The starting design is an 84-residue helical minibinder with no reliably predicted way of sitting on its target, a DUF551 domain-containing protein from Bilophila.

Target sequence: MNDNGFLYNLERAQAGPVDEEALARKMAARAARVARAHESVFTEANGWSGQFPGTPGYYYFADSDEGQYVIVEAIGEDEGLEIYYSGSEIAFPPEGMDGKWKPVPVPCECLRERG

Starting binder: SLSRKEVAQILLSRMEAELKKNGVSEKVRKLILRWLKNATNHKLTAKHLERAYVGAKRKLKKNGAATPAAVQLLEDIIEVAAQQ

Computed backbone of the complex, before any changes:
Amino acid sequence: MNDNGFLYNLERAQAGPVDEEALARKMAARAARVARAHESVFTEANGWSGQFPGTPGYYYFADSDEGQYVIVEAIGEDEGLEIYYSGSEIAFPPEGMDGKWKPVPVPCECLRERG
Amino acid sequence: SLSRKEVAQILLSRMEAELKKNGVSEKVRKLILRWLKNATNHKLTAKHLERAYVGAKRKLKKNGAATPAAVQLLEDIIEVAAQQ
């Protein structure tokens, strides 16, 4: 991504001084946990896709740097879809969300629409 | 002097004008501006701010609207949002 310099400078402005060795160890341990989850849980064999499917509905979303999933809702149509985290009114572009997606099975439409 | 919110509003207005000037459809303009407005109205985590930035930039490129002016406005808006 050609934006690494911009994002790096933005992150440094927010963070401030830290113990770099302790941070590096914490980040490495976290990365290992994330890698294990994506290797064994968030897999194609378990119904996960590395691309947003592009249709409205509920999804399990496993961020590429997270070891667990959340449930999100895709609302809109075609190229106008936006992603909402549960309990939030803030919409995010799926194009900026790097991770794995698995559709949540929906109940009968008549039952879900009453809920 | 102008507050962070006032600066954000000015920059968002300029982005809307730039997108209109470049022929971006109303539907796409509304999406991009909504993501950027969310970023300026709420204190997002660094991760969520990055999602808004990357998503908006990719949307600009996909729509042929990643002109130097639009990209500069995008970066200015995200920088103002990061100062929350």

All structures and binding effects described here are computed, and none is measured. Each variant makes replacements in the incumbent, the best binder so far, and is compared with it.

What happens with His48Gln + Glu79Gly, in binder helices 3 and 4, where neither old residue has a dependable contact? Computed binding goes up, and this variant becomes the incumbent. Gln48 rests against target Phe92, while binder Gly79 makes no lasting contact. Glutamine may fit the aromatic surface well, but the two replacements are not tested separately.

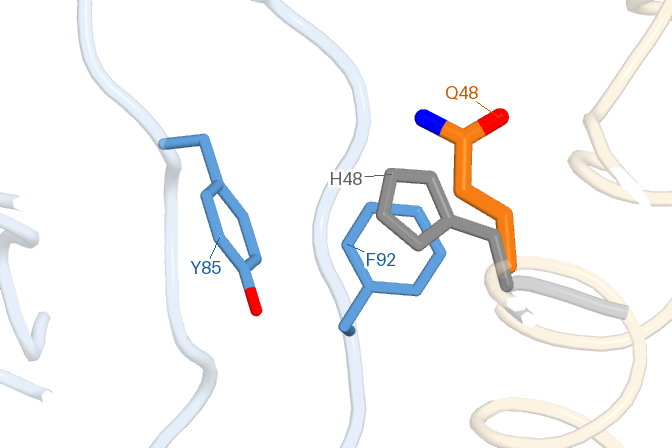
His48Gln near target Tyr85 and Phe92, with the old side chain gray, the new one orange and target residues blue. Only one of the repeated predictions is pictured each time, with dashes for its possible hydrogen bonds; the discussion ignores those that don't recur across predictions.

Binder Lys27 in helix 2 grazes target Glu77 and Gly80, and binder Gly55 in helix 3 grazes target Pro93, Glu95 and Gly96. How does Lys27Asn + Gly55Tyr fare? Computed binding goes down sharply, leaving no trustworthy placement. The tyrosine may be too bulky, or the lysine's charge may be missed near an acidic surface.

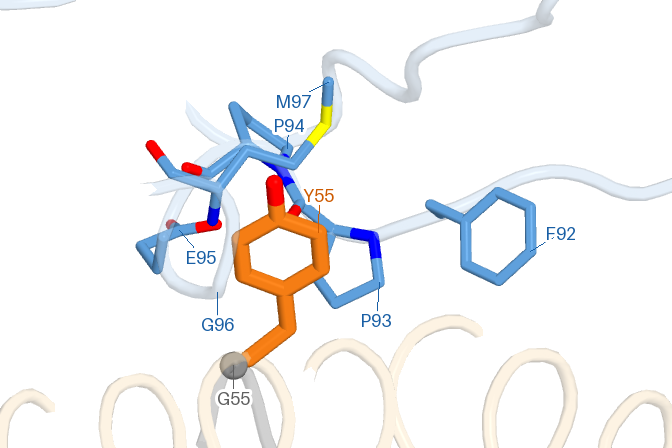
Gly55Tyr beside the target stretch from Phe92 to Met97.

What does Arg34Pro do in helix 2, where the arginine forms a salt bridge with target Glu82? It sends computed binding far down, and the binder's position becomes uncertain. Proline lacks the backbone hydrogen that a helix uses for hydrogen bonding, so it probably distorts this part of the binder.

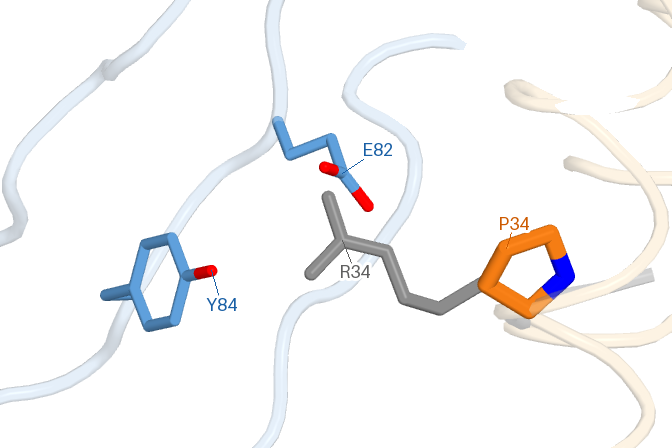
Arg34Pro with target Glu82 and Tyr84.

How about Gly55His alone, at the glycine that skims target Pro93, Glu95 and Gly96? Computed binding goes down steeply, with no convincing arrangement of the pair. Having no side chain likely lets glycine bring helix 3 close to this target surface, where a ring would not fit.

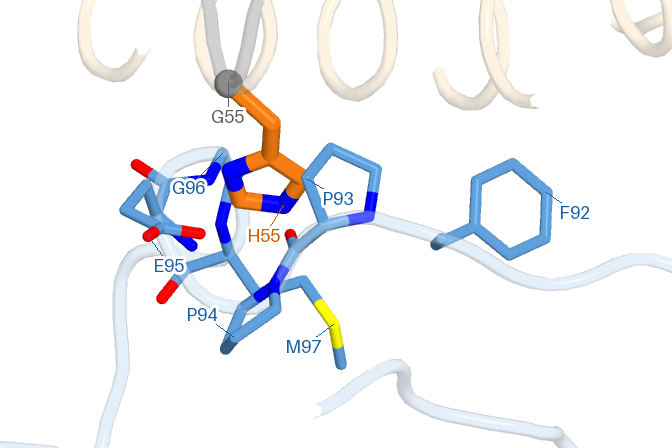
Gly55His alongside target Pro93, Glu95, Gly96 and their neighbours.

Binder Leu31 in helix 2 lies against target Gly80 and Glu82. What follows from Leu31Ser? Computed binding goes a long way down, and no contacts can be assigned with confidence. A small polar serine probably cannot cover the surface that leucine does.

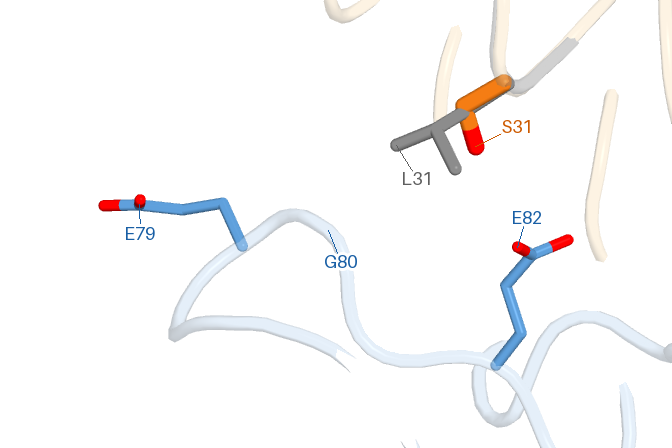
Leu31Ser with target Glu79, Gly80 and Glu82.

What of Leu31Arg + Ala52Pro, which replaces that same leucine and a helix 3 alanine that brushes target Pro93? Down goes computed binding, by a wide margin, and the complex is poorly defined. Arginine could in principle pair with nearby target glutamates, but it may fit badly, and proline may bend the helix. Either could be responsible.

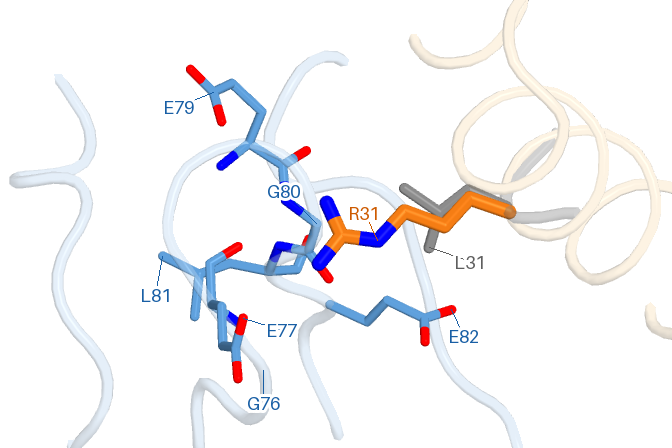
Leu31Arg among target Glu77, Glu79, Gly80 and Glu82.

How does Leu31Ile, a switch to leucine's isomer, affect the fit against target Gly80 and Glu82? Computed binding goes down heavily, without a settled binding mode. Isoleucine is similarly greasy but branches nearer the backbone, which suggests that shape matters here.

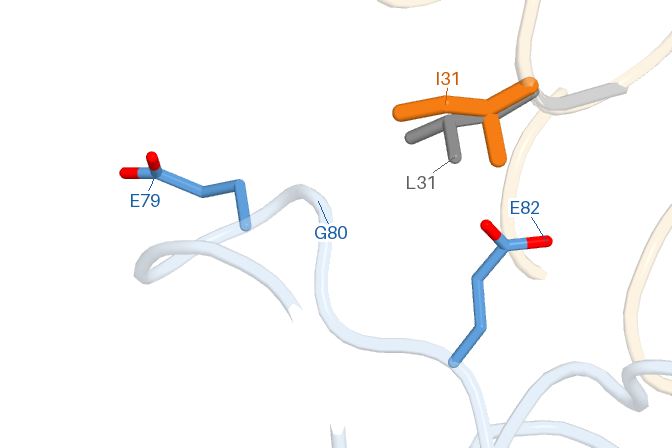
Leu31Ile next to target Glu79, Gly80 and Glu82.

In the loop between helices 2 and 3, binder Leu44 only just reaches target Ile90. What does Leu44Val bring? Computed binding goes far down, and the predicted docking is unreliable. So faint a contact does not explain the loss, though leucine might also support the binder's own loop.

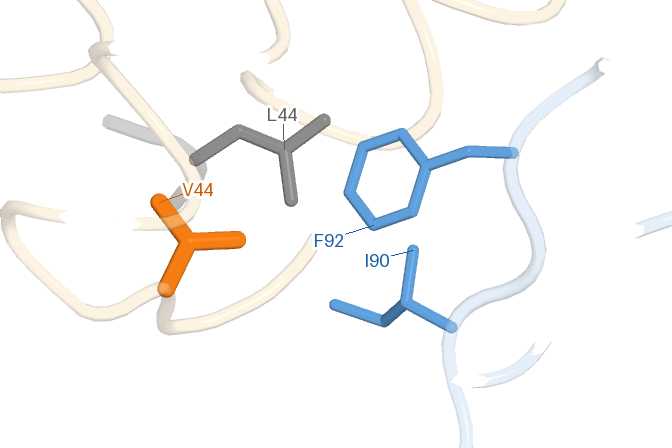
Leu44Val near target Ile90 and Phe92.

What comes of Asn38Ser in helix 2, where the asparagine leans on target Ile90? Computed binding goes down markedly, and the binder has no clear seat. Serine is also polar, but it may be unable to reproduce asparagine's fit against that side chain.

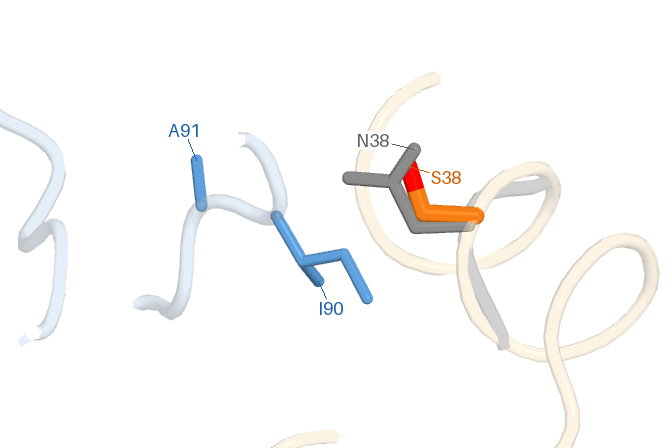
Asn38Ser with target Ile90 and Ala91.

Binder Lys59 in helix 3 hydrogen-bonds to the backbone of target Glu79 and forms a salt bridge with target Glu95. Where does Lys59Met lead? Computed binding goes down. Methionine merely brushes target Glu95, so it seems to give up both polar interactions with little packing in return.

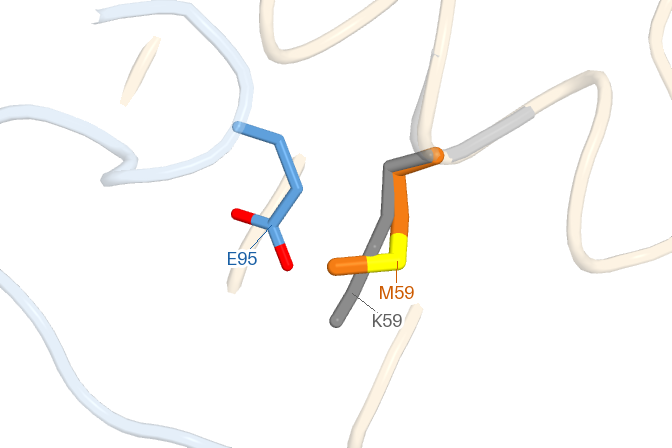
Lys59Met beside target Glu95.

And Lys59Val, replacing the same lysine with its links to target Glu79 and Glu95? Computed binding goes up, and the new incumbent carries Val59 along with Gln48 and Gly79. Valine sits against target Glu95. The lysine's polar interactions are evidently dispensable in the model, perhaps because a compact branched residue packs here better than flexible methionine does.

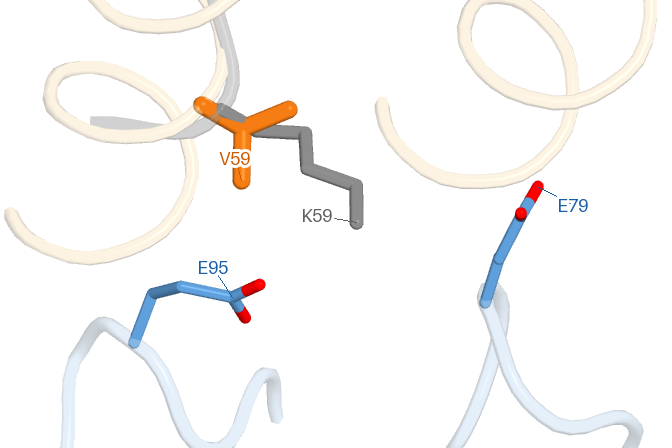
Lys59Val with target Glu79 and Glu95.

One turn along helix 3, binder Lys62 makes a salt bridge with target Glu95. What is the effect of Lys62Asn? Computed binding goes down sharply, and no dependable complex emerges. Short, neutral asparagine cannot make that bridge, which may matter more now that binder Lys59 is gone.

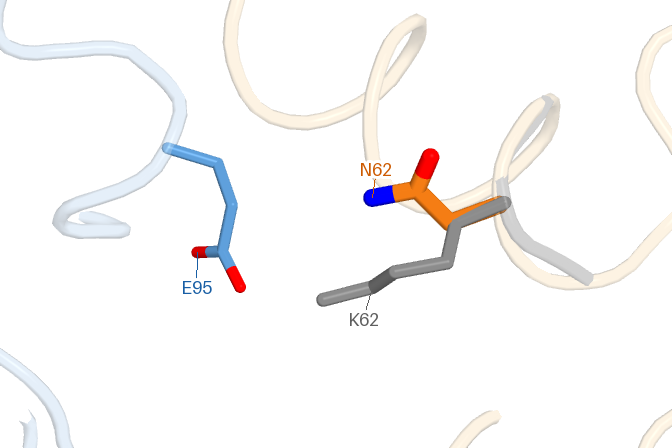
Lys62Asn near target Glu95.

How does Asn38Met do, putting a hydrophobic chain where asparagine meets target Ile90? It takes computed binding far down and leaves the placement in doubt. With both a shorter and a longer residue faring badly, asparagine's particular size or its amide seems to matter.

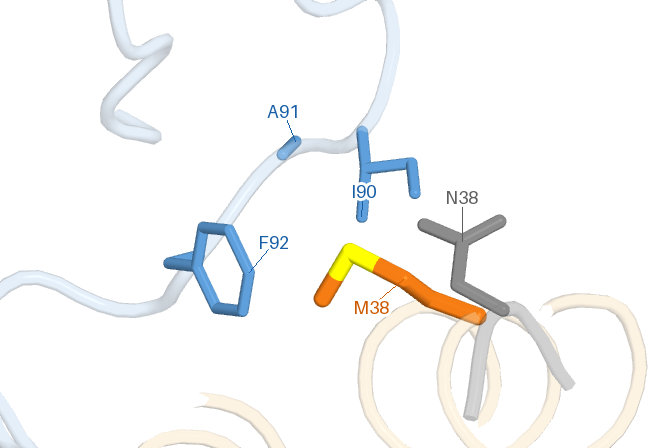
Asn38Met with target Ile90, Ala91 and Phe92.

What if Leu31Phe sets an aromatic ring where leucine contacts target Gly80 and Glu82? Computed binding goes down steeply, with no secure orientation for the binder. Taken with the serine and isoleucine variants, this points to a site closely matched to leucine's shape.

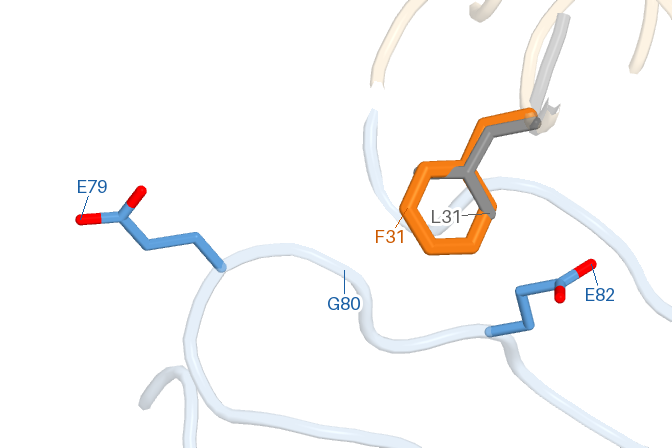
Leu31Phe beside target Glu79, Gly80 and Glu82.

Binder His42, in the loop, rests on target Ile90. Binder Arg58 in helix 3 lies along target Glu95, hydrogen-bonds to its backbone and forms a salt bridge with target Asp98. What results from His42Ile + Arg58Asn? Computed binding goes down. Ile42 keeps the contact with target Ile90 and Asn58 keeps the hydrogen bond, but arginine's packing and salt bridge disappear, as does binder Leu44's packing against target Ile90. The lost bridge is a plausible cause, though a shifted loop could contribute.

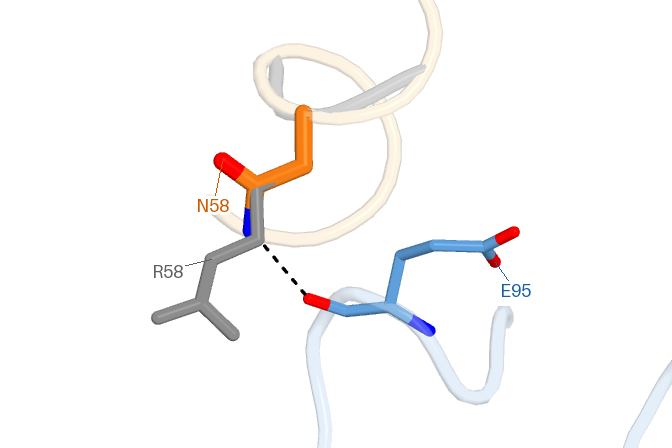
Arg58Asn next to target Glu95.

In helix 2, binder Arg34 pairs with the charge of target Glu82, while binder Trp35 hydrogen-bonds to that glutamate and presses on target Pro93. How does Arg34Tyr + Trp35Tyr turn out? Computed binding goes down a great deal, and the interface cannot be reliably modelled. Tyrosine may be unable to do both of tryptophan's jobs, but the two replacements cannot be disentangled.

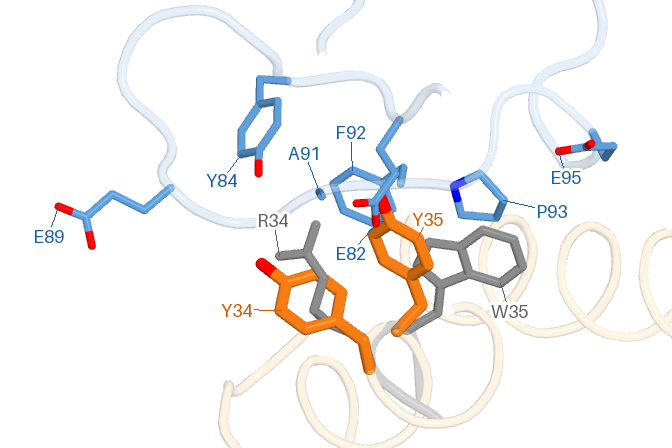
Arg34Tyr + Trp35Tyr with target residues including Glu82, Tyr84, Phe92 and Pro93.

What does Arg34Asn do on its own, at the arginine that bridges to target Glu82? Computed binding stays about level, and the incumbent is kept. Asn34 makes only glancing contact with target Glu82 and Ala91. The salt bridge therefore appears to add little, supporting the idea that proline's trouble here lies in the backbone.

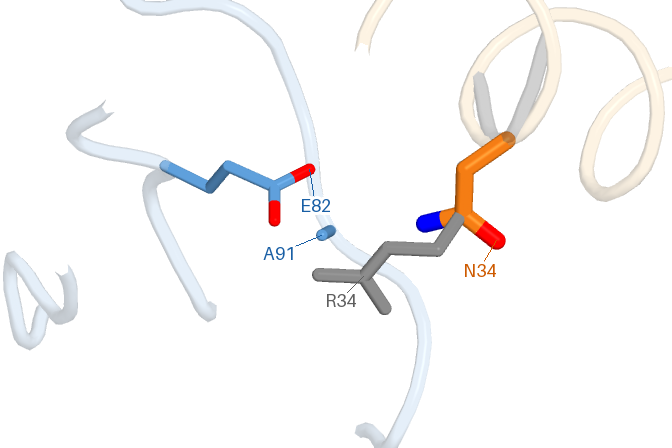
Arg34Asn near target Glu82 and Ala91.

In the present incumbent, binder Leu44 nestles against target Ile90. What happens with Leu44Ala? Computed binding goes far down, and the binder finds no definite position. As with valine, the shorter side chain probably lacks the reach to meet the target or brace the loop.

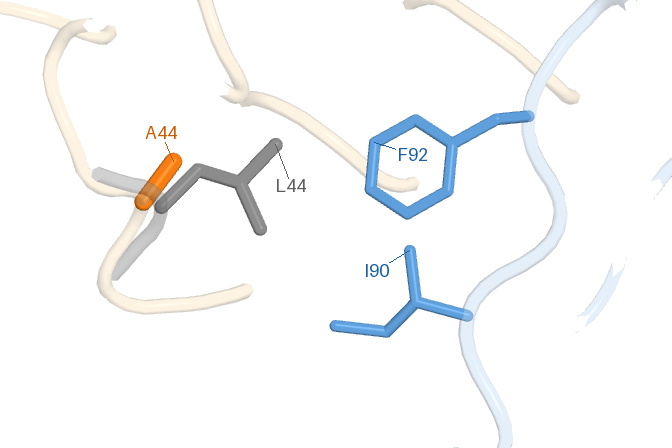
Leu44Ala with target Ile90 and Phe92.

Binder Arg51 in helix 3 forms a salt bridge with target Asp63, hydrogen-bonds to target Tyr85, and lies across target Tyr85, Phe92, Gly96 and Met97. What does Arg51Ile do? Computed binding goes up greatly, making this variant the incumbent. Ile51 fits against target Phe92, Pro93, Gly96 and Met97. Arginine's polar interactions are gone, as is a salt bridge between binder Lys27 and target Glu77. This largely nonpolar patch likely suits a compact hydrophobic residue better than a flexible, charged one that is costly to remove from water.

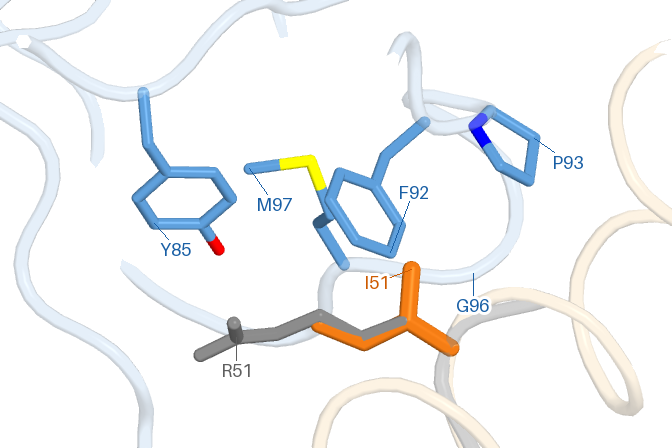
Arg51Ile among target Tyr85, Phe92, Pro93, Gly96 and Met97.

The best design overall is His48Gln + Arg51Ile + Lys59Val + Glu79Gly. Its computed binding is far above that of the start, and its interface is predicted with confidence.

Final binder: SLSRKEVAQILLSRMEAELKKNGVSEKVRKLILRWLKNATNHKLTAKQLEIAYVGAKRVLKKNGAATPAAVQLLEDIIGVAAQQ

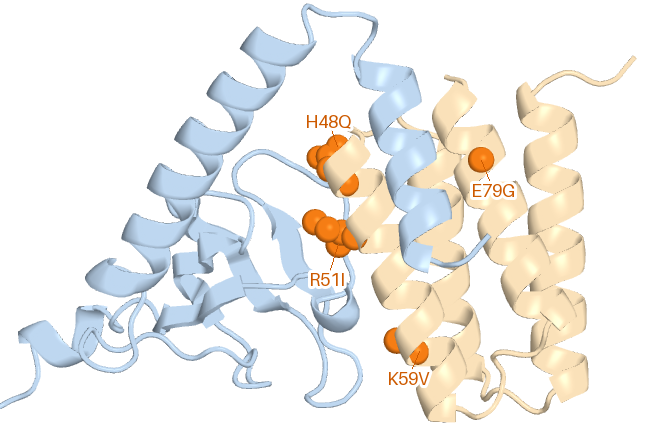
The whole final complex, with the target pale blue, the binder pale orange and side chains that differ from the start as orange spheres.

Against this target, the predictions favor a binder whose helix 3 fits closely over target Phe92 to Met97. That means compact hydrophobic side chains at binder Ile51 and Val59, and no added bulk at Gly55. Binder Gln48 adjoins this patch, though its benefit is seen only together with Gly79. Long, positive side chains appear to suit the acidic rim, with lysine favored at binder position 62 and, less certainly, arginine at 58.

Helix 2 and the following loop supply the other part of the modelled interface. Binder Leu31 covers target Gly80 and Glu82, binder Trp35 links target Glu82 with Phe92 and Pro93, and binder Asn38 and His42 meet target Ile90. Leucine is favored at binder position 44, although it is not among the final contacts, while position 34 accepts arginine or asparagine. Other predicted contacts go untested, including binder Lys47 with target Asp63 and Asp65, and binder Tyr53, Ile78 and Ala82 along the target helix bearing Phe6, Leu7 and Leu10.

The predictions disfavor proline in the contacting helices, rings at binder position 55, methionine at 59, shorter side chains at 44 and 62, and changes of size or shape at 31 and 38, even ones that look conservative.